# Nanobody mutations at a thioesterase surface

A lone tryptophan sits among leucines, arginines and glutamates at this site on the target, a thioesterase from Thermoprotei. Its strands and loops offer a nanobody binder both hydrophobic and charged surface.

Target sequence: MAMPFEARYRVYWHHTDGAGIAHFSRILAIVEQAEEDFYASKGLLHVHGRLPRREVYASFLYPLRRGDEVLVRIWADEVRRRAVRYRFEILNLTAGRKAAEGHVVAVCVDSEGGELKAVECPQEFVEAWKEA

Starting nanobody: QVQLVESGGGVVQAGGSLRLSCAASGSTFNIYYDAWYRQAPGNVRRLVAAIYGTDGSINYEDSVRGRFTISRDNAENTVSLQMNSLKPEDTAIYYCNVFHLSRDRGDSQFSWGQGTQVTVSS

Structure prediction before any mutation:
């Protein structure tokens, strides 16, 4: 049975604005950190750094404040030949509230010839996401 | 849904002890963590202590570390908070919380108790 990848993080000052609340772009960076940690856990870090995003959807439901502990969960919604669509949740454990949710579409590409072109995702990448 | 009932609150003098208990009932068994939160008058609710079901690790708010102990009894499906060396600043409504994961991905939720009052007098 497939299980979401989960990671815990602390919200630091550099995630926040002058009011001590995380900016939405920094919240998305936390999602990407969880994706990178997922790839590291599968020995796939060499794949991660060049996955352009075709789509990002996010709903922001509760603030993340400096010092909060959060749980990020990610799992595959759809694994395609050239892309993955994964969903995420961010839970503010300090407050006991769901803070954000959404999805990301990442595309496997080849930059040969100076152009980014969608290519078949590596088998290891596909297998890793099917487990999540 | 998990339903939670707290007990063990009351009035105690500074330096005293109380033990809070939280009984869980309901249809889910995939618990990520059990926790106690508290809310002092005029303040937001804050995490006090948690036990993570994934690895058994325990997290305490700094102000209670060494004085409070969270524990879980799986046979009785209860989580407890032993509170020693109580201070007036510990006065609050204490809430039991269970964060549980359903087998359906993306269906996770927090379940809250009704709260139990703890009052620490000087």
């Amino acid at each position: 049975m497939a299980m979401p990848f989960e990671a815990r993080y602390r919200v630091y000052w550099h995630h926040t604005d002058g009011a001590g609340i995380a900016h939405f772009s920094r919240i998305l960076a936390i999602v990407e950190q969880a994706e990178e940690d997922f790839y590291a856990s599968k020995g796939l870090l060499h794949v991660h750094g060049r996955l352009p995003r075709r789509e990002v959807y996010a709903s922001f439901l509760y603030p993340l404040r400096r010092g909060d502990e959060v749980l990020v969960r990610i799992w595959a919604d759809e694994v395609r030949r050239r892309a993955v669509r994964y969903r995420f949740e961010i839970l503010n454990l300090t407050a006991g509230r769901k803070a954000a949710e959404g999805h990301v579409v990442a595309v496997c590409v080849d930059s040969e010839g100076g152009e980014l072109k969608a290519v078949e995702c590596p088998q290891e990448f596909v297998e890793a996401w099917k487990e999540a | 849904q998990v339903q939670l009932v707290e007990s063990g609150g009351g009035v105690v003098q500074a330096g005293g002890s109380l033990r809070l208990s939280c009984a869980a009932s309901g249809s889910t068994f995939n618990i990520y963590y059990d926790a106690w939160y508290r809310q002092a008058p005029g303040n937001v609710r804050r995490l006090v202590a948690a036990i993570y079901g994934t690895d058994g690790s325990i997290n305490y708010e700094d102000s209670v570390r060494g004085r409070f102990t969270i524990s879980r009894d799986n046979a009785e499906n209860t989580v407890s908070l032993q509170m020693n060396s109580l201070k007036p600043e510990d006065t609050a409504i204490y809430y039991c919380n269970v964060f549980h994961l359903s087998r359906d991905r993306g269906d996770s939720q927090f379940s809250w108790g009704q709260g139990t009052q703890v009052t620490v007098s000087s």

All structures and binding changes here are computed predictions, not laboratory measurements. Each design mutates the reference, meaning the best nanobody so far, and is compared with it. CDR1, CDR2 and CDR3 are the nanobody's variable loops.

## Design 1: Y32V/F110Y

Q: Binder Y32 in CDR1 rests on target L71, and F110 in CDR3 covers target L91, G96 and R97. Can I order Y32V/F110Y without worrying about losing binding?

A: No, binding is predicted to drop, so the starting nanobody remains the reference. No reliable pose emerges. Valine may be too short, or the added hydroxyl may suit its surroundings poorly.

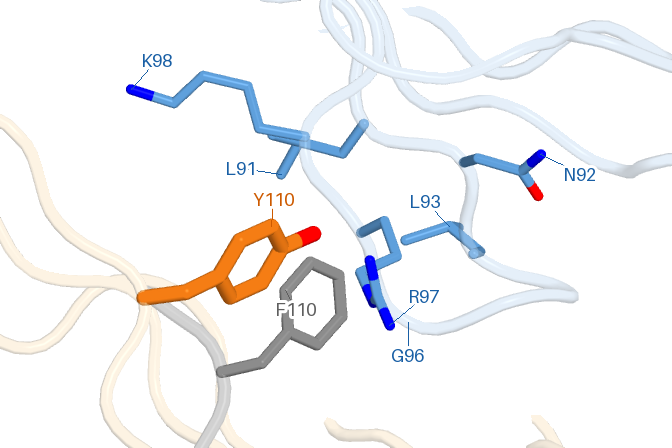
F110Y is shown with the old side chain gray, the new one orange and target residues, including L91, G96 and R97, blue. Throughout, dashed lines are the polar contacts of just the one model drawn; only those that persist from model to model count as bonds in the text.

## Design 2: I58T/Q109E

Q: Neither I58 in CDR2 nor Q109 in CDR3 touches the target consistently. Does I58T/Q109E make the nanobody bind better?

A: Yes, predicted binding goes up, and this becomes the reference. Neither new residue makes steady contact, although binder S108 now packs against target L91. The benefit may be indirect and cannot be assigned to either mutation.

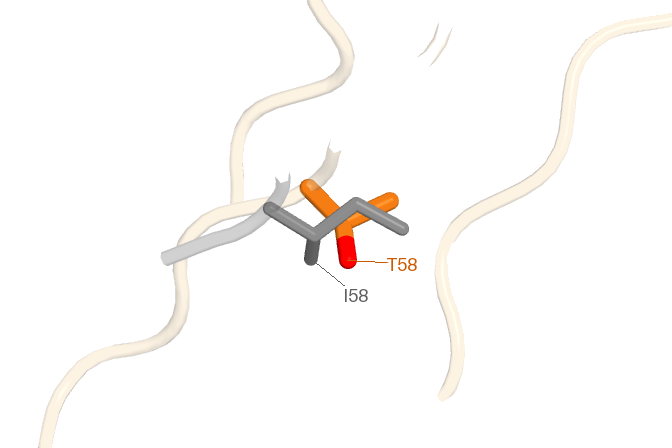
I58T has no target residue close enough to draw.

## Design 3: S102K

Q: Binder S102 in CDR3 makes a backbone hydrogen bond to target R73. Is S102K beneficial, detrimental or neutral?

A: Detrimental, by prediction, so the reference stays. The bond disappears and binder L101 also slips off R73, while binder D55 and S57 replace Y52 in bonding to target R8. A positive lysine near target R73 may push the loop away.

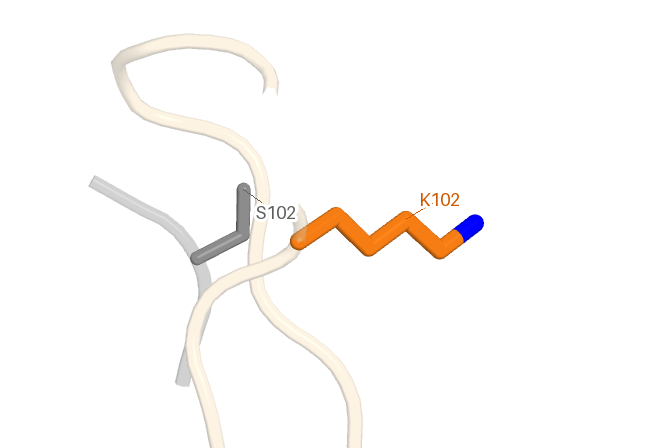
S102K appears with no target residue in drawing range.

## Design 4: R105E/F110I

Q: In CDR3, R105 grazes target W75 and F110 lies against target G96 and R97. Plainly, does R105E/F110I help or harm binding?

A: It harms predicted binding greatly and is discarded. The complex is too uncertain to read contacts from. Losing the flat ring, reversing the charge, or both could be responsible.

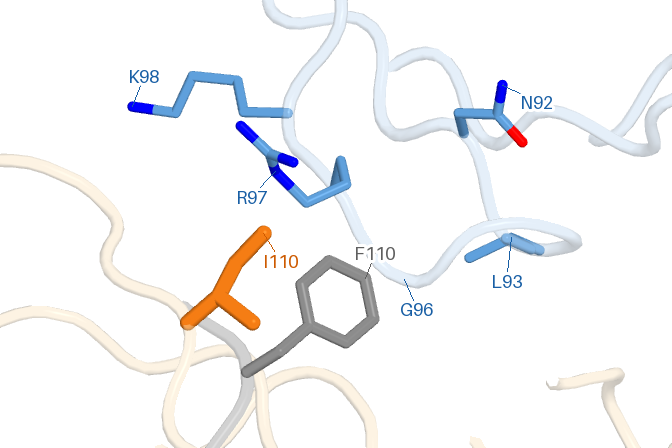
F110I is shown beside target L93, G96, R97 and K98.

## Design 5: R103I/S108K

Q: In CDR3, R103 brushes target M1 and A2, while S108 hydrogen-bonds to target R73 and E89 and touches L91. Is R103I/S108K safe to order?

A: No, binding is expected to fall sharply, and the reference stands. No dependable pose is found. Lysine probably fits poorly where a small serine bonds to an arginine, though R103I may contribute.

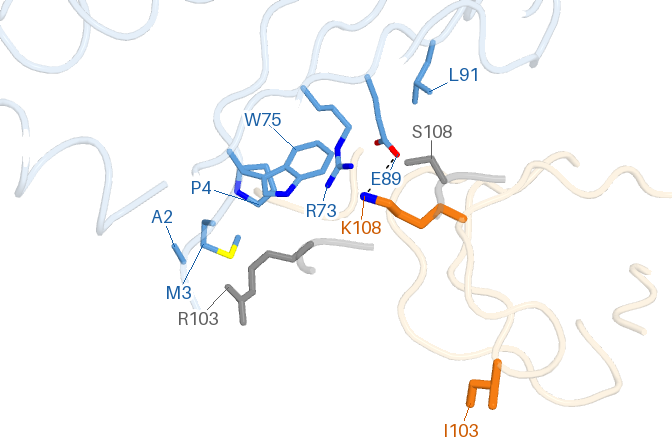
S108K and R103I are shown with target A2, R73, W75, E89 and L91.

## Design 6: F99L

Q: Binder F99 in CDR3 sits against target L91 and L93. Does F99L improve binding?

A: Yes, predicted binding rises greatly, making this the reference. L99 keeps only the L91 contact. Binder Y52 gains packing against target L93 but loses its hydrogen bond to target R8, which now forms a salt bridge with binder D55. Binder Y32 replaces L101 against target R73. The smaller side chain may let neighbouring loops settle more favorably.

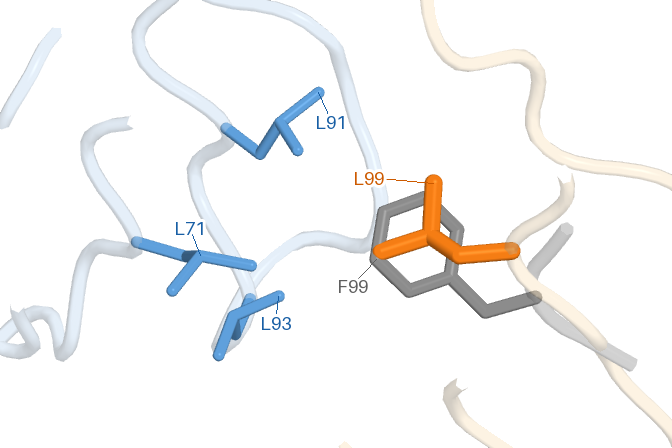
F99L is shown with target L71, L91 and L93.

## Design 7: Y52F/L101T

Q: Binder Y52 in CDR2 leans on target R8 and L93, and L101 in CDR3 skims target R73. Which label fits Y52F/L101T: beneficial, detrimental or neutral?

A: Beneficial in the prediction, and both mutations join the reference. The contacts are unchanged, so they do not explain the gain. Phenylalanine may suit a position whose hydroxyl no longer bonds to the target, but neither mutation is tested alone.

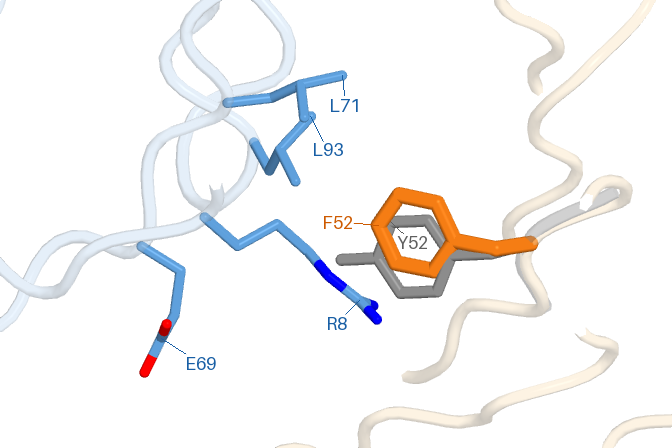
Y52F is shown with target R8, E69, L71 and L93.

## Design 8: G106S

Q: The backbone of G106 in CDR3 hydrogen-bonds to target R73. Does G106S help or harm?

A: It harms modelled binding and is not kept. Serine preserves the bond and adds packing against target W75, and binder Y32 gains contacts with target E6 and R73. However, binder D55 loses its salt bridge to target R8. Even a small side chain here may shift how the nanobody sits.

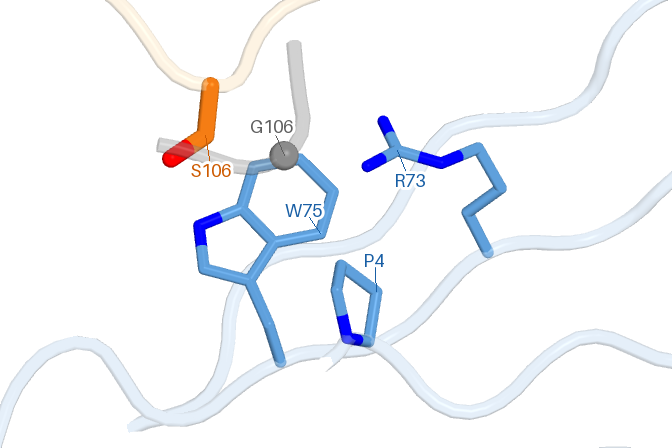
G106S is shown near target P4, R73 and W75.

## Design 9: N30R/D104G

Q: Binder N30 in CDR1 has no stable contact, and D104 in CDR3 only grazes target M1. Can I order N30R/D104G without losing binding?

A: Yes, binding is predicted to hold about steady, though the reference is not replaced. R30 touches target M3 and forms a salt bridge with target E6, while G104 brushes target A2, P4 and R73. Binder D55 and S57 release target R8, so gains and losses may cancel.

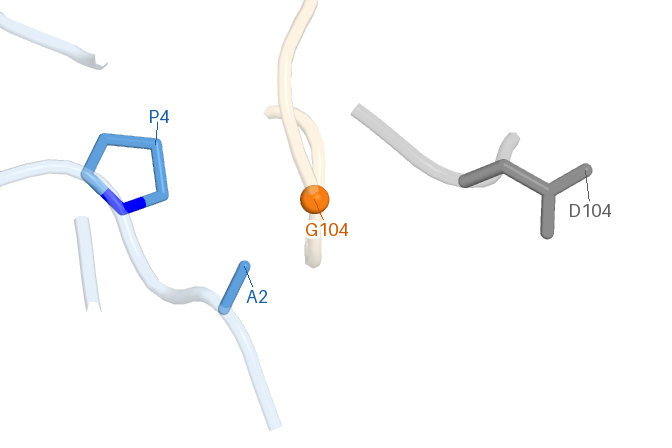
D104G is shown near target A2 and P4, with the old binder laid onto the new pose.

## Design 10: T54D/G106S

Q: Binder T54 in CDR2 lightly touches target E6, and G106 bonds through its backbone to target R73. Does T54D/G106S bind better?

A: No, it is predicted to bind worse, and the reference stays. D54 finds no steady partner, while S106 keeps the bond and meets target W75. Polar links to target R8 and K98 are lost. G106S alone also scores poorly, so the aspartate need not be the cause.

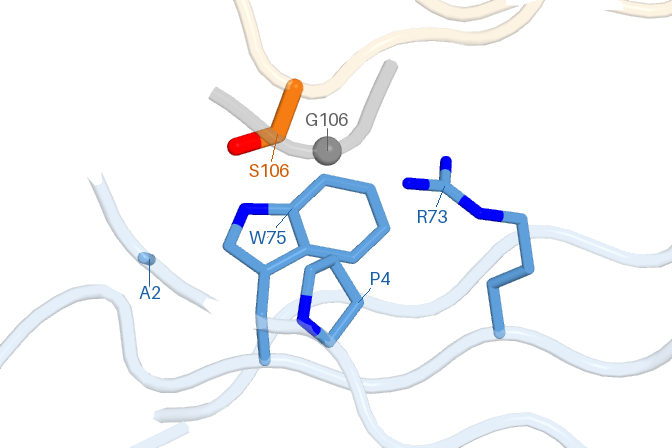
G106S is shown with target A2, P4, R73 and W75.

## Design 11: D104G/G106S

Q: Binder D104 just reaches target M1, and the G106 backbone holds target R73. Is D104G/G106S beneficial, detrimental or neutral?

A: Detrimental, as computed, so neither is kept. G104 has no lasting contact, and S106 retains the bond and touches target W75. Binder Y32 leaves target L71 and hydrogen-bonds to R73. A nearby glycine apparently cannot replace the one at 106.

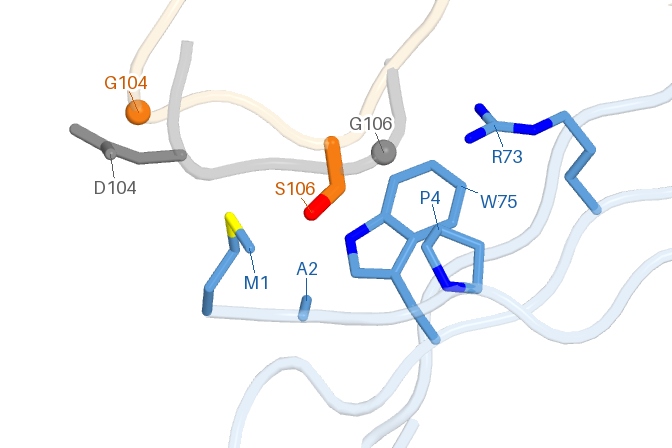
G106S and D104G are shown with target M1, P4, R73 and W75.

## Design 12: N30R/G106S

Q: Binder N30 lacks a regular partner, while G106 has its backbone bond to target R73. Does N30R/G106S help or harm binding?

A: It harms predicted binding, leaving the reference unchanged. R30 again reaches target M3 and E6, and S106 keeps the bond. Binder S108 loses target R73 and L91, and binder D55 loses target R8. The new salt bridge to E6 seems unable to offset the serine.

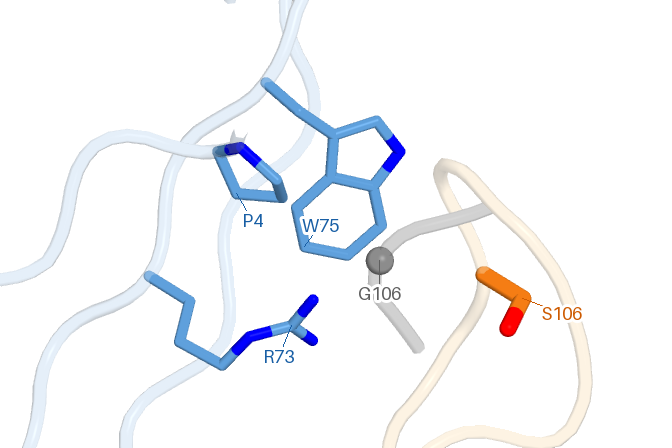
G106S appears alongside target P4, R73 and W75.

## Design 13: F52Y/G106E

Q: Binder F52 rests against target R8 and L93, and G106 bonds to target R73. Can I order F52Y/G106E without risking binding?

A: No, binding is expected to drop, so the pair is set aside. Y52 keeps R8 but loses L93, and E106 retains the backbone bond. Polar links to target R8 and K98 disappear. This resembles design 10, suggesting a cost for replacing glycine, although F52Y may share the blame.

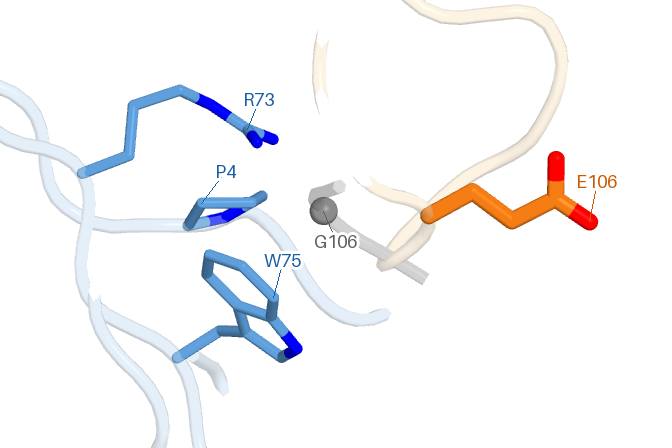
G106E is shown near target P4, R73 and W75.

## Design 14: S57A

Q: Binder S57 in CDR2 hydrogen-bonds to target R8. Does S57A strengthen binding?

A: No, predicted binding stays about the same, and the reference keeps serine. Alanine lacks the hydroxyl and only grazes R8. The bond seems dispensable, perhaps because binder F52 and D55 still engage that arginine.

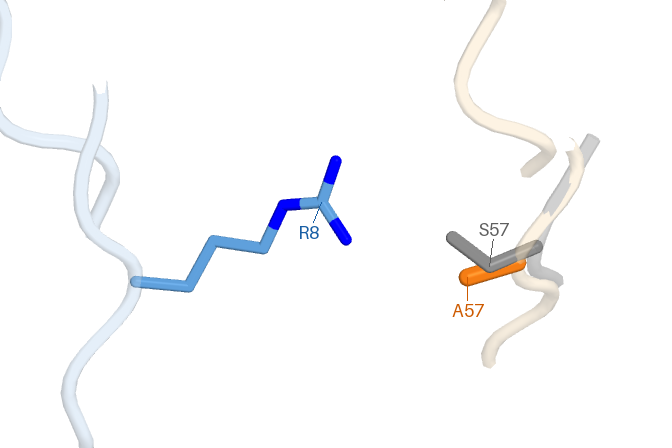
S57A is shown beside target R8.

## Design 15: R105Y

Q: Binder R105 hydrogen-bonds to the backbone of target A76. Would you label R105Y beneficial, detrimental or neutral?

A: Detrimental, according to the prediction, so arginine stays. Tyrosine makes no consistent contact. Its rigid ring probably cannot reach the backbone as the long, flexible arginine does.

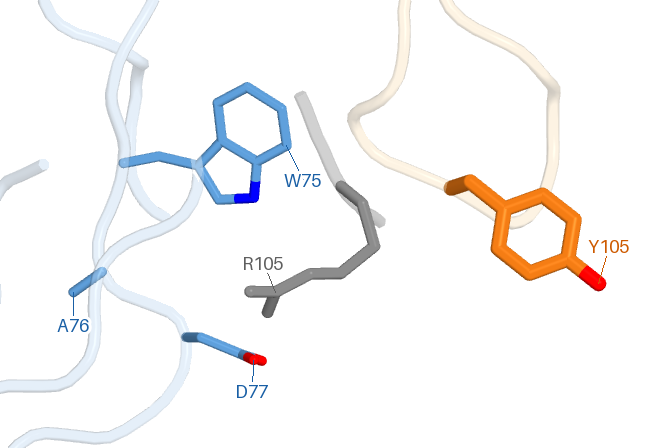
R105Y is shown with target W75, A76 and D77.

## Design 16: G106D/F110L

Q: Binder G106 bonds to target R73, and F110 spans target L91, G96 and R97. Plainly, does G106D/F110L help or harm?

A: It harms computed binding severely and is dropped. D106 loses the backbone bond and merely brushes target W75, while L110 keeps L91 and R97 but misses G96. Binder Y32 leaves target L71, and binder S108 leaves target L91. Both mutations plausibly loosen CDR3, but their shares are unknown.

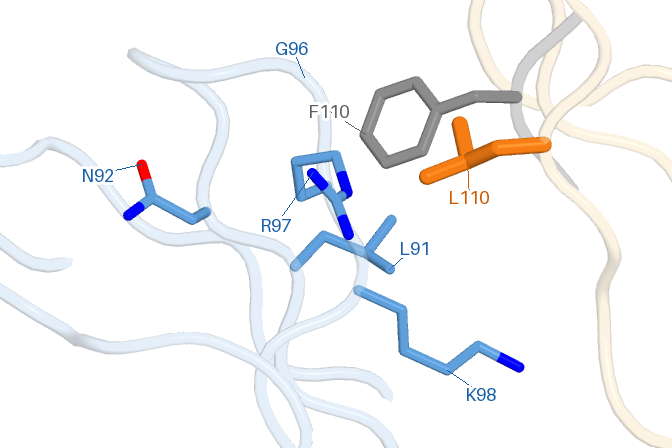
F110L is shown with target L91, G96, R97 and K98.

## Design 17: Y32H

Q: Binder Y32 lies against target L71 and R73. Can I order Y32H and expect to keep binding?

A: No, predicted binding falls, and the reference holds. Histidine keeps L71 and gains a hydrogen bond to target E6, but no longer packs against R73. The larger ring's coverage may matter more than the added bond.

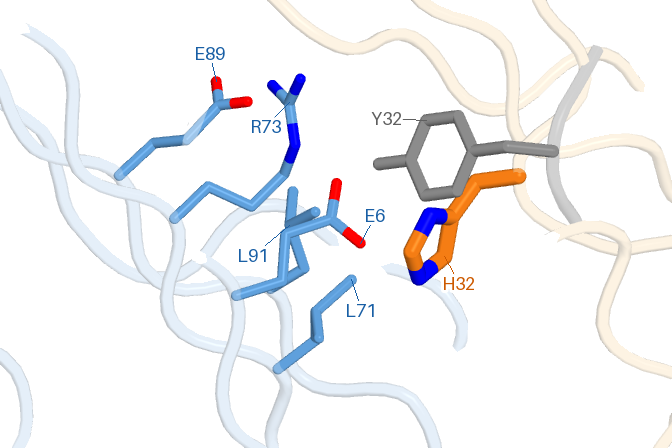
Y32H is shown with target E6, L71 and R73.

## What this target wants from a binder

The best overall is design 7, carrying Y52F/I58T/F99L/L101T/Q109E. It is predicted to bind far better than the start, with a confidently modelled interface.

Final nanobody: QVQLVESGGGVVQAGGSLRLSCAASGSTFNIYYDAWYRQAPGNVRRLVAAIFGTDGSTNYEDSVRGRFTISRDNAENTVSLQMNSLKPEDTAIYYCNVLHTSRDRGDSEFSWGQGTQVTVSS

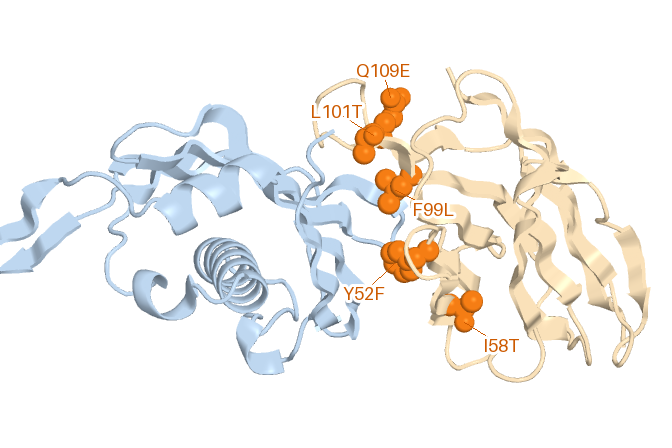
The final complex shows the target in pale blue, the binder in pale orange and the side chains that differ from the start as orange spheres.

The predictions favor hydrophobic cover over target L71, L91 and L93, supplied by binder Y32, Y33, F52, L99 and F110. Leucine suits position 99 much better than phenylalanine, the only gain traced to a single mutation. Tyrosine is favored at 32 and phenylalanine at 110, although 110 is only ever changed alongside another position. Binder framework residues Y37, L47 and W112 hold the target loop from L93 to G96 and remain untested.

On the polar side, the predictions favor glycine at binder 106 beside target R73, arginine at 105 reaching the target A76 backbone, and probably a small serine at 108 bonding to target R73 and E89. Binder D55 pairs with target R8, while binder D107 pairs with target R87 and rests on W75, though neither aspartate is varied. The hydroxyl at binder 57 appears optional.

The predictions argue against lysine at binder 102, tyrosine at 105, smaller residues at 32, and every tested replacement for G106 or F110. An added contact is a poor guide by itself, because it often comes with losses elsewhere in the interface.